Biochemist: This surface poses a mixed problem. An exposed strand edge offers backbone groups that want hydrogen-bonding partners, greasy and aromatic side chains sit beside it, and acidic and basic groups lie close by. A small binder has to satisfy all of that at once. The target is an amidohydrolase-related domain-containing protein from candidate division KSB3 bacterium.

Target sequence: MNLVYDILIYERQLAPSIEFVDRHPDLVFVLDHVAKPRIRDDAMEPWTELMRKMAERPNVYCKLSGMATEADWANWTEEQLIRFAEVALEAFGPNRMMFGSDWPVAKLAIDYQRWVSIVAEFLAQLSDDEQSAVWGGTATRAYNL

Our starting point is a 63-residue minibinder.

Starting binder: QAALVVVRVSDGVITFLFRNPDGTYTPESEPFDEETKSAIVTLRFDDDDPDDYIVIEVTLVNQ

Modelled complex:
Amino acid sequence: MNLVYDILIYERQLAPSIEFVDRHPDLVFVLDHVAKPRIRDDAMEPWTELMRKMAERPNVYCKLSGMATEADWANWTEEQLIRFAEVALEAFGPNRMMFGSDWPVAKLAIDYQRWVSIVAEFLAQLSDDEQSAVWGGTATRAYNL
Amino acid sequence: QAALVVVRVSDGVITFLFRNPDGTYTPESEPFDEETKSAIVTLRFDDDDPDDYIVIEVTLVNQ
Repeated sequence: MNLVYDILIYERQLAPSIEFVDRHPDLVFVLDHVAKPRIRDDAMEPWTELMRKMAERPNVYCKLSGMATEADWANWTEEQLIRFAEVALEAFGPNRMMFGSDWPVAKLAIDYQRWVSIVAEFLAQLSDDEQSAVWGGTATRAYNL
Repeated sequence: QAALVVVRVSDGVITFLFRNPDGTYTPESEPFDEETKSAIVTLRFDDDDPDDYIVIEVTLVNQ
């Protein structure tokens, strides 16, 4: 049986999630929505520390998705989202990060083409191979597609 | 601490073992969504800590 385990949590569940992941070093985990940090509050800690800890586990992948929904829906900025996305990319790397849309929930705060554009500009600093990993290669490996 | 071991996915159900603190196993089942090939499982570790839980979507991928 080939199973993948998406971890669907808020920041406040990151610590127990790390403990759970450590009990299952042979499973594949995908951390959804970058663990839903408090973007509206611009609260980078303790989320940054915990994301770096989670990323030390080589069997954990991170899905870059669902970020605008955790922000101020009327007033969020690309800069706010990118501050959090940079931490996740630094911590997990492009080979353990994958693009996601969080559709239709994301529709409450951002349209799909806007999200794709933000991610494309964010990833432009990476090599072509690294961008390819985030856009699809990582998900293909994690989900055996 | 809780552990999850999936033992079966069939006929619209995912069946798994939840490991109790005393080392015994409690069998559990959740609906399995045939469109998404997945099920949602909530694991609670401490009834007195409202943040000591996780939600997991378990997806059956290519075999």

How does it sit?

Structural biologist: The binder's last strand, roughly residues 53 to 60, lines up along the target's edge strand. Binder residues 55, 57, 59 and 61 share backbone hydrogen bonds with target residues 8, 6, 4 and 2. Around that seam, binder side chains meet the target's Tyr5, Pro16 and Phe20. Every pose and every outcome here is computed, not measured, so real binding could turn out differently.

Biochemist: Take I56T first. Ile56 is in that last strand, against the target's Tyr5 and Phe20. What does threonine do?

Structural biologist: Computed binding goes down sharply, and the parent sequence stays as it was. The model finds no reliable placement for Thr56, so no new contacts can be read. Probably the smaller, more polar side chain is a poor substitute for isoleucine beside two aromatic rings.

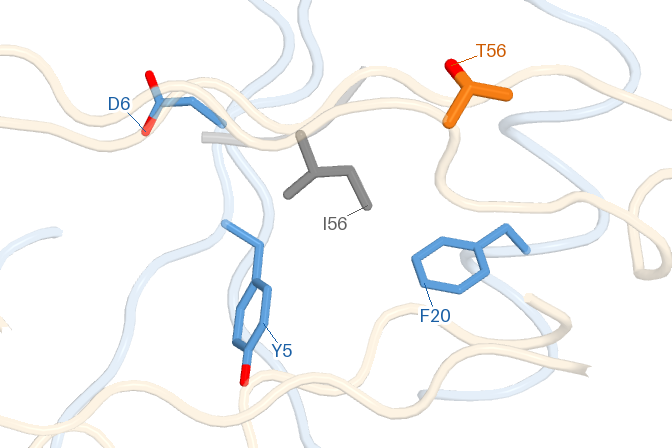
Close-up of I56T laid onto the earlier pose, with the target's Tyr5, Asp6 and Phe20; the old side chain is gray, the new one orange and the target's residues blue. The close-ups each come from a single predicted structure, whose polar contacts are dashed; a bond that most other predictions lack is treated as absent in the text.

Biochemist: Next, V9F. Val9 is in the binder's second strand and touches the target's Met1. Does a large aromatic ring reach further?

Structural biologist: This candidate is predicted to weaken binding, so it is dropped. Phe9 holds no lasting contact with the target, and the binder's Tyr53 also loses its touch on the target's Gln13. The bulkier ring may simply not fit where valine did.

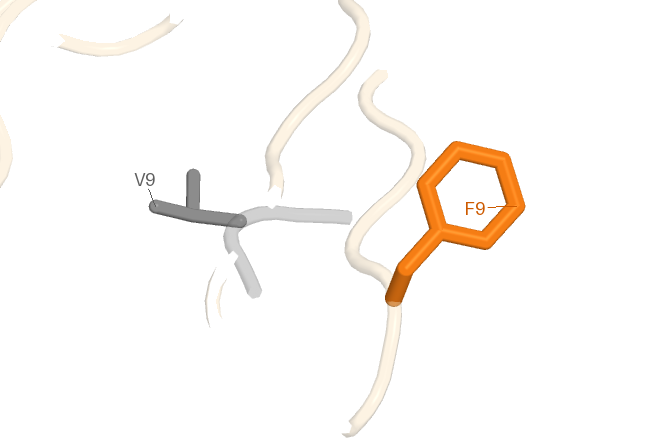
Close-up of V9F, with the old binder laid onto the new pose; no target residue is close enough to be drawn.

Biochemist: Now V5F, in the binder's first strand. Val5 has no lasting contact with the target. What happens with phenylalanine there?

Structural biologist: A predicted gain, so Phe5 is carried forward into the parent sequence. The ring now rests against the target's His24, even though Tyr53 again loses Gln13. A plausible reason is that the larger aromatic side chain reaches a neighbour that valine could not.

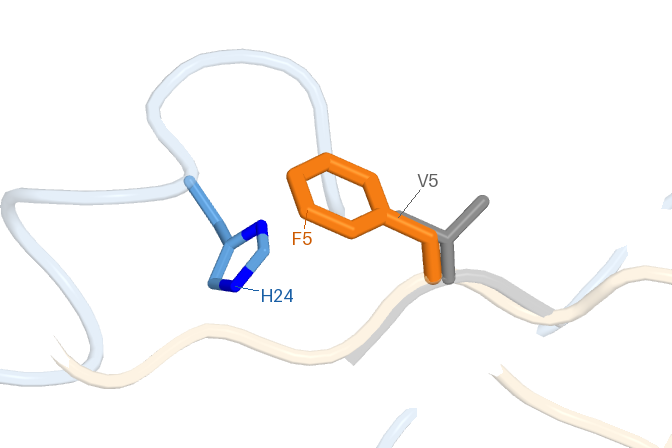
Close-up of V5F with the target's His24.

Biochemist: On that new parent, consider I54K with I56N. Ile54 touches the target's Ile9, Ser17 and Phe20; Ile56 touches Tyr5 and Phe20.

Structural biologist: Computed binding falls a long way, and the parent is kept. Neither new side chain gets a trustworthy position. Both mutations put polar groups, one of them charged, into a greasy patch, which likely costs more than it returns. The pair doesn't tell us how much each contributes.

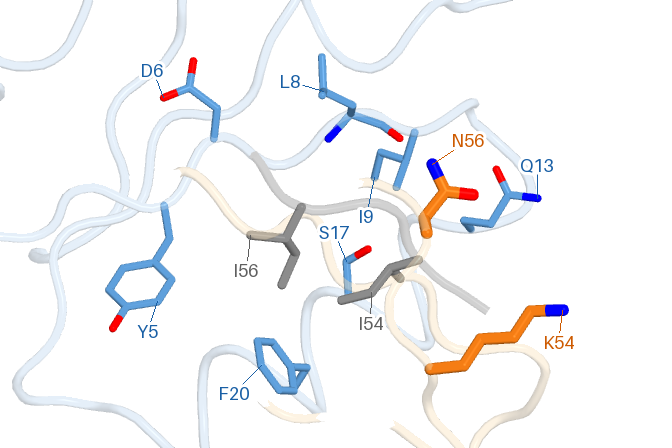
Close-up of I54K and I56N laid onto the earlier pose, with the target's Tyr5, Asp6, Leu8, Ile9, Gln13, Ser17 and Phe20.

Biochemist: A gentler pair, then: F45Y with I54T. Phe45, in a loop, lies against the target's Pro16 and Phe20, and Ile54 has the contacts you just heard.

Structural biologist: Another large predicted loss, and the parent stands. The model is unsure where Tyr45 and Thr54 go. Each mutation adds a hydroxyl to a mostly nonpolar area, a likely handicap, but the two can't be separated here.

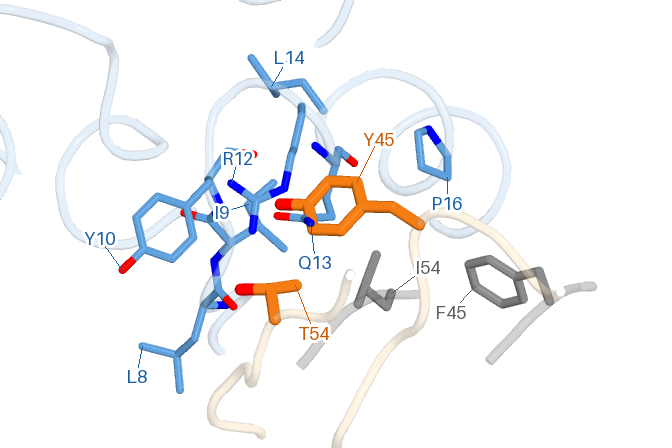
Close-up of F45Y and I54T laid onto the earlier pose, with the target's Leu8, Ile9, Tyr10, Arg12, Gln13, Leu14 and Pro16.

Biochemist: What about I56S together with L60V? Ile56 still faces Tyr5 and Phe20, while Leu60, near the end of the same strand, touches the target's Leu3.

Structural biologist: The pair is predicted to weaken binding severely and isn't kept. The binder shifts to a different pose, in which neither Ser56 nor Val60 holds onto the target. Both side chains are smaller than the ones they replace, so lost greasy contact is the likely theme, with the blame unassigned.

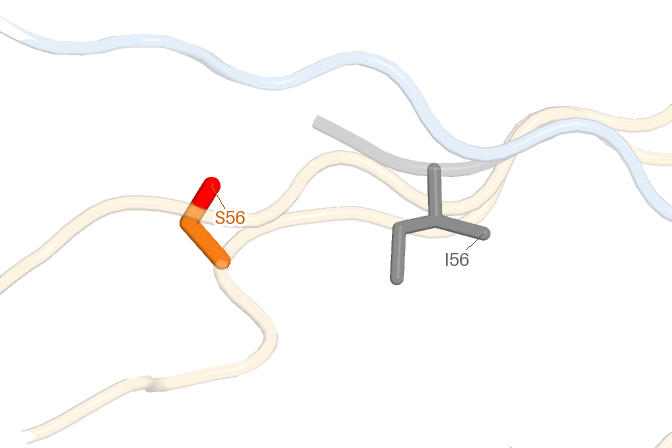
Close-up of I56S, with the old binder laid onto the new pose; no target residue is close enough to be drawn.

Biochemist: Try L43F with Y53L. Leu43, in the fifth strand, touches the target's Phe20. Tyr53 only grazes the target's Arg12 and Gln13.

Structural biologist: Computed binding drops heavily, so neither mutation is adopted. Locally that is surprising: Phe43 still meets Phe20, and Leu53 gains a backbone hydrogen bond to Gln13. Elsewhere, though, the binder's Phe5 lets go of His24 and its Ile54 lets go of Phe20. Those losses may matter, but the contacts don't fully account for the size of the drop.

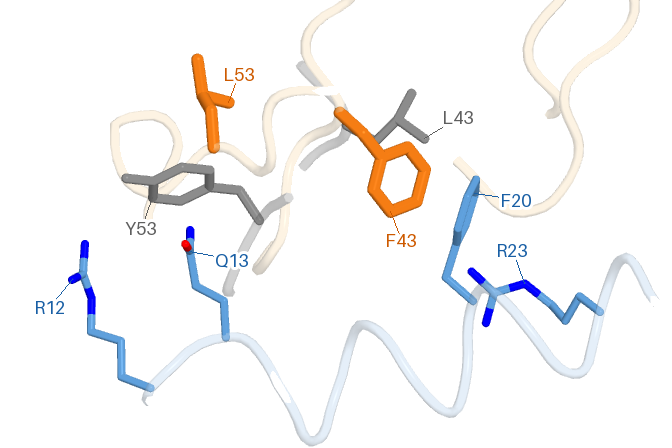
Close-up of L43F and Y53L with the target's Arg12, Gln13, Phe20 and Arg23.

Biochemist: And I40V with L60K? Ile40, in the fifth strand, makes only faint contact with the target's Leu8, and Leu60 touches Leu3.

Structural biologist: Computed binding is essentially unchanged, and the parent is retained. Val40 has no lasting contact, while Lys60 still lies along Leu3. Lysine's long carbon chain probably stands in for leucine there.

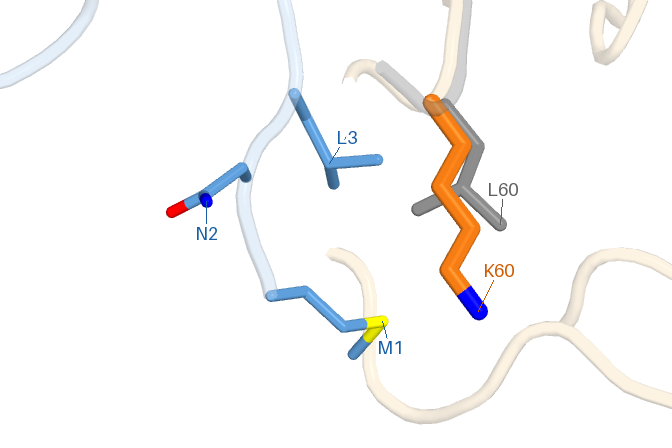
Close-up of L60K with the target's Met1, Asn2 and Leu3.

Biochemist: Let's go large: I54Y with T59W. Ile54 has its greasy contacts with Ile9, Ser17 and Phe20, and Thr59 shares backbone hydrogen bonds with the target's Val4.

Structural biologist: A large predicted loss; the parent carries on unchanged. Neither aromatic residue is placed with confidence. Two bulky rings could well crowd this strand, though we can't say which one does the damage.

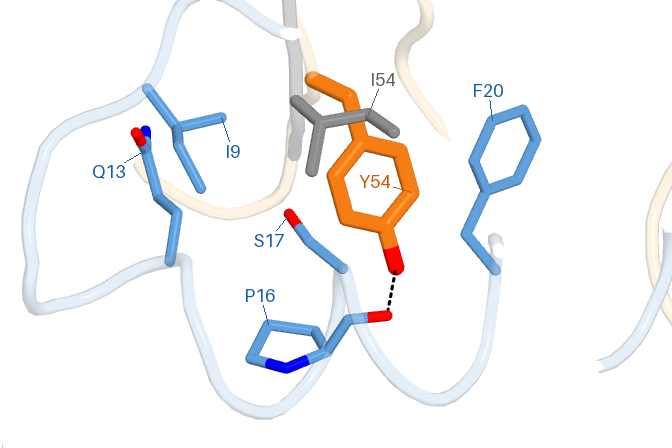
Close-up of I54Y with the target's Ile9, Gln13, Pro16, Ser17 and Phe20.

Biochemist: F45W with E57S, then. Phe45 sits on Pro16 and Phe20. Glu57 pairs through its backbone with the target's Asp6, but its negative charge lies near Asp6 and Asp32.

Structural biologist: Computed binding goes down steeply, and the pair is set aside. Trp45 actually touches more of the target: Ile7, Ile9, Gln13, Ser17 and Phe20. But the whole pose has changed, and Ser57 has lost its pairing with Asp6. More contact by one ring evidently doesn't offset a disturbed seam, if that is indeed the cause.

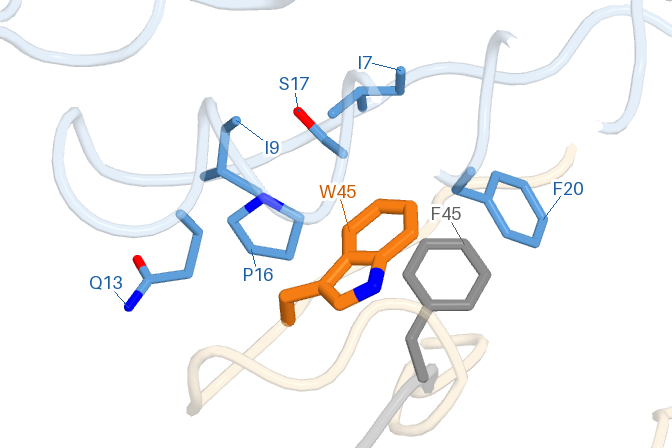
Close-up of F45W, with the old binder laid onto the new pose and the target's Ile7, Ile9, Gln13, Pro16, Ser17 and Phe20.

Biochemist: Next, A2F with F5V. Ala2, in the opening loop, makes a backbone hydrogen bond to the target's Arg23, and Phe5 touches His24.

Structural biologist: This is predicted to weaken binding by a wide margin, so Ala2 and Phe5 remain. Neither replacement has a dependable position. F5V removes the ring that came with an earlier gain, and a bulky Phe2 may disturb the loop, but the shares are unknown.

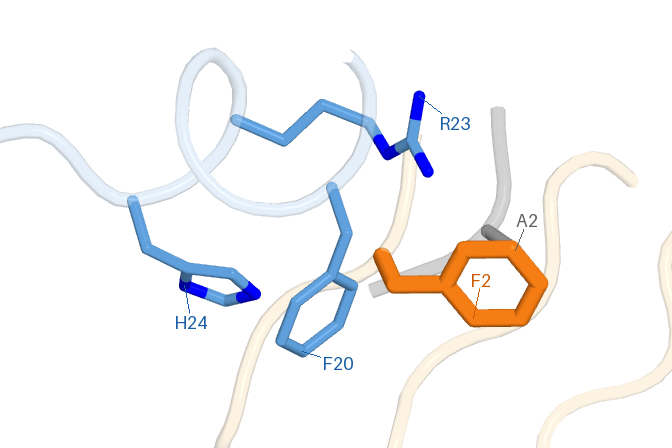
Close-up of A2F laid onto the earlier pose, with the target's Phe20, Arg23 and His24.

Biochemist: Now V6D with E57R. The binder's Val6 touches the target's Met1, Leu3 and Tyr5. Glu57 is the acid beside the target's Asp6 and Asp32.

Structural biologist: A predicted gain, and both mutations enter the parent sequence. Arg57 keeps the backbone pairing with the target's Asp6 and forms salt bridges with Asp6 and Asp32, although the target's Lys63 is a like charge nearby. The binder's new Asp6 touches nothing lasting, and Phe5 loses His24. Swapping a repelling charge for an attracting one is the likeliest source of the gain, though the pair was not split.

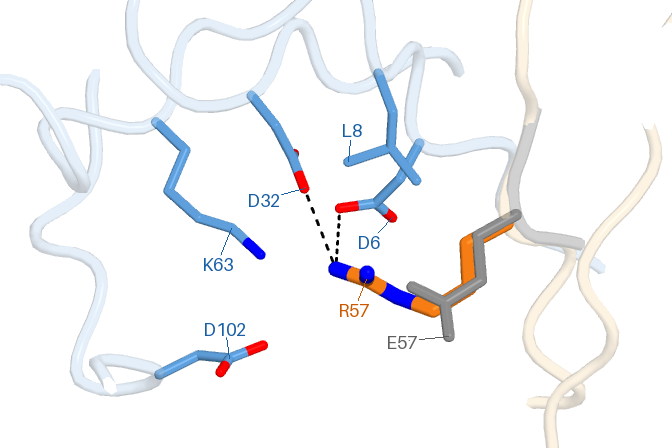
Close-up of E57R with the target's Asp6, Leu8, Asp32, Lys63 and Asp102.

Biochemist: With that parent, A2G and Q63N. Ala2 holds Arg23 through its backbone, and Gln63, the final residue, touches the target's Asn2.

Structural biologist: No real change in computed binding, so the parent stays. Gly2 keeps the backbone bond to Arg23, and Asn63 adds a hydrogen bond to Asn2. The similar result probably reflects how little of the chemistry changes.

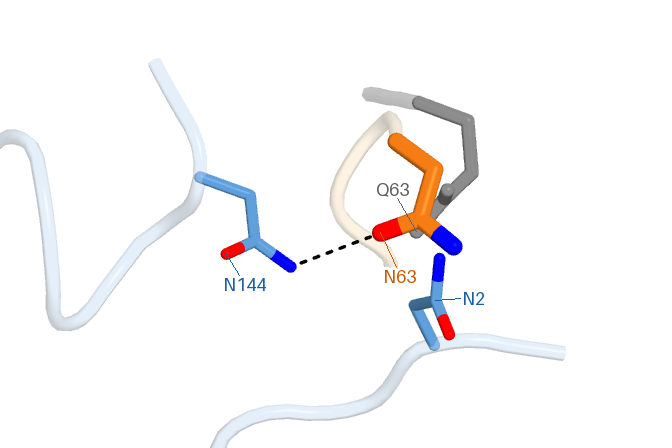
Close-up of Q63N with the target's Asn2 and Asn144.

Biochemist: L4W with R57Y? Leu4, in the first strand, touches Phe20 and makes a backbone hydrogen bond to His24. Arg57 has its salt bridges with Asp6 and Asp32.

Structural biologist: Computed binding plunges, and the parent is kept. Trp4 moves onto the target's Arg23, His24 and Leu27, giving up Phe20 and the backbone bond. Tyr57 keeps the backbone pairing with Asp6 but has no charge to offer the two acids. That lost attraction is a reasonable suspect, alongside the bulk of Trp4.

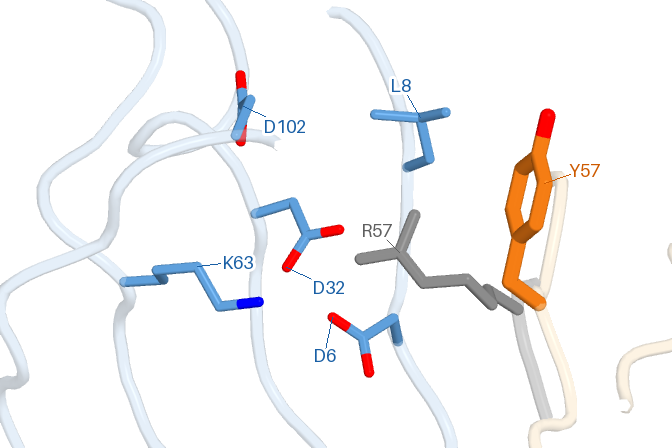
Close-up of R57Y with the target's Asp6, Leu8, Asp32, Lys63 and Asp102.

Biochemist: A smaller step at the same place: L4I, alone.

Structural biologist: Computed binding holds level, and Leu4 stays in the parent. Ile4 touches Tyr5, Phe20 and His24 and retains the backbone bond to His24. The two side chains are alike in size and greasiness, which fits the result.

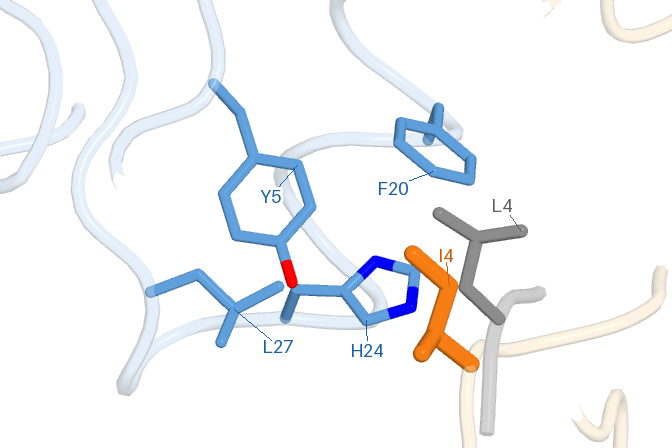
Close-up of L4I with the target's Tyr5, Phe20, His24 and Leu27.

Biochemist: N62A, in the closing loop. Asn62 makes a backbone hydrogen bond to the target's Asn144.

Structural biologist: Little difference is predicted, and the parent is unchanged. Ala62 has only slight contact with Asn2 and Asn144, and Gln63 loses Asn2. Since the old bond came from the backbone, the asparagine side chain was probably contributing little.

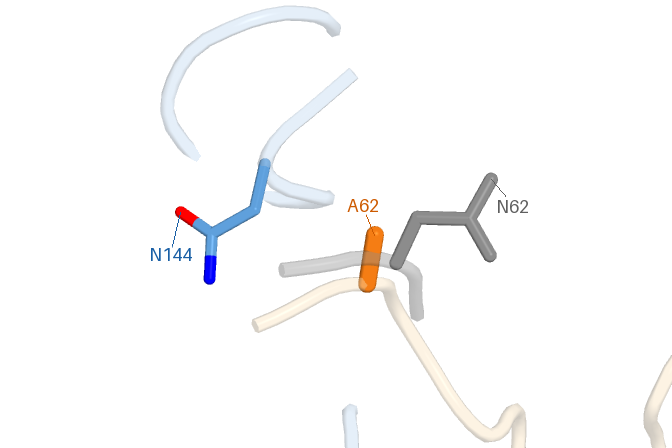
Close-up of N62A with the target's Asn144.

Biochemist: Then I14L with L60R. Ile14, in the third strand, has no lasting contact with the target; Leu60 touches Met1 and Leu3.

Structural biologist: This pair is predicted to strengthen binding, and both mutations join the parent. Leu14 still doesn't touch the target. Arg60 keeps Leu3 but loses Met1, so the listed contacts don't explain the gain, and neither mutation can claim it.

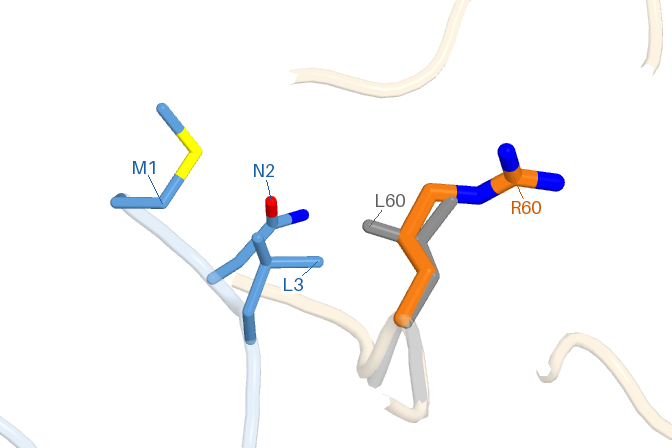
Close-up of L60R with the target's Met1, Asn2 and Leu3.

Biochemist: F45Y with V61T. Phe45 touches Pro16 and Phe20. Val61 pairs by backbone with Asn2 and touches Asn2, Val4, Tyr143 and Asn144.

Structural biologist: A predicted loss, so the parent remains. Tyr45 keeps Pro16 but not Phe20. Thr61 keeps the backbone pairing and adds a side-chain hydrogen bond to the backbone of Asn2, yet loses Asn144. Extra polarity in greasy surroundings may be the cost, but the pair leaves that open.

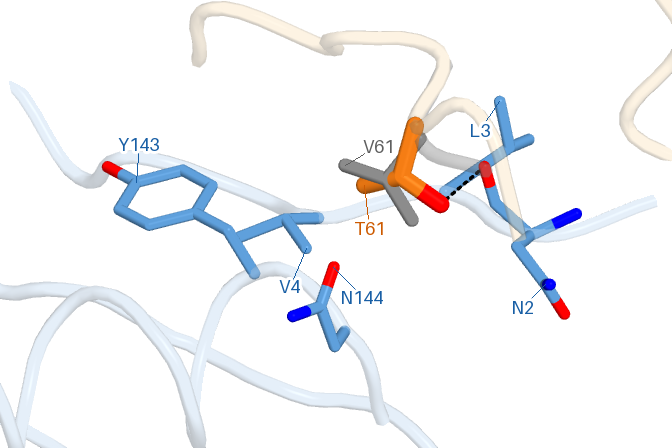
Close-up of V61T with the target's Asn2, Leu3, Val4, Tyr143 and Asn144.

Biochemist: So which sequence comes out on top?

Structural biologist: The one carrying V5F, V6D, I14L, E57R and L60R, with a large predicted gain over the starting binder.

Best binder: QAALFDVRVSDGVLTFLFRNPDGTYTPESEPFDEETKSAIVTLRFDDDDPDDYIVIRVTRVNQ

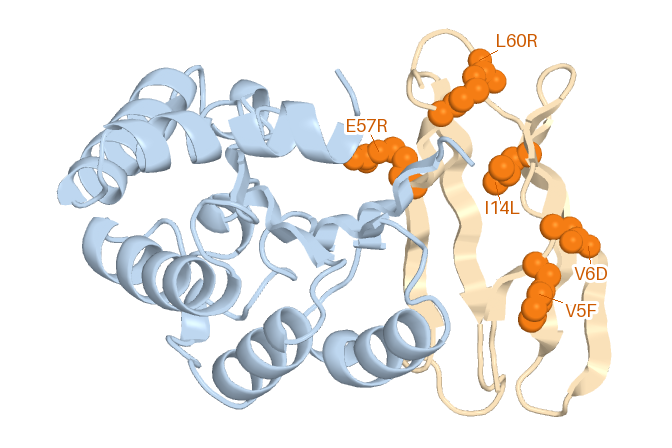
The whole final complex, with the target pale blue, the binder pale orange and the side chains that differ from the start as orange spheres.

Biochemist: What, then, does this target want from a binder?

Structural biologist: The predictions favor a strand that keeps its backbone pairing with target residues 2 to 8, with greasy side chains beside it. Position 56 is the clearest case: isoleucine suits Tyr5 and Phe20, and threonine alone costs a great deal. Serine and asparagine also appear there only in losing pairs. Position 54 seems to want isoleucine too, since lysine, threonine and tyrosine all come with large losses, though always alongside another mutation.

Biochemist: And around that core?

Structural biologist: Keep phenylalanine at 45, against Pro16 and Phe20; tyrosine and tryptophan appear only in losing pairs. At position 4, leucine and isoleucine are interchangeable, while tryptophan is suspect. Phenylalanine beats valine at 5, even though its contact with His24 doesn't persist in later parents. At 9, valine is preferred to phenylalanine.

Biochemist: Where does charge belong?

Structural biologist: At 57, a positive side chain is favored, facing the target's Asp6 and Asp32; avoid an acid there. Position 60 accepts leucine, lysine or arginine, all of which can lie along Leu3. The end loops look forgiving: glycine at 2, alanine at 62 and asparagine at 63 change little. What to avoid is polarity in the greasy patch around Phe20, and bulk that might disturb the paired strand, even when it promises more contact.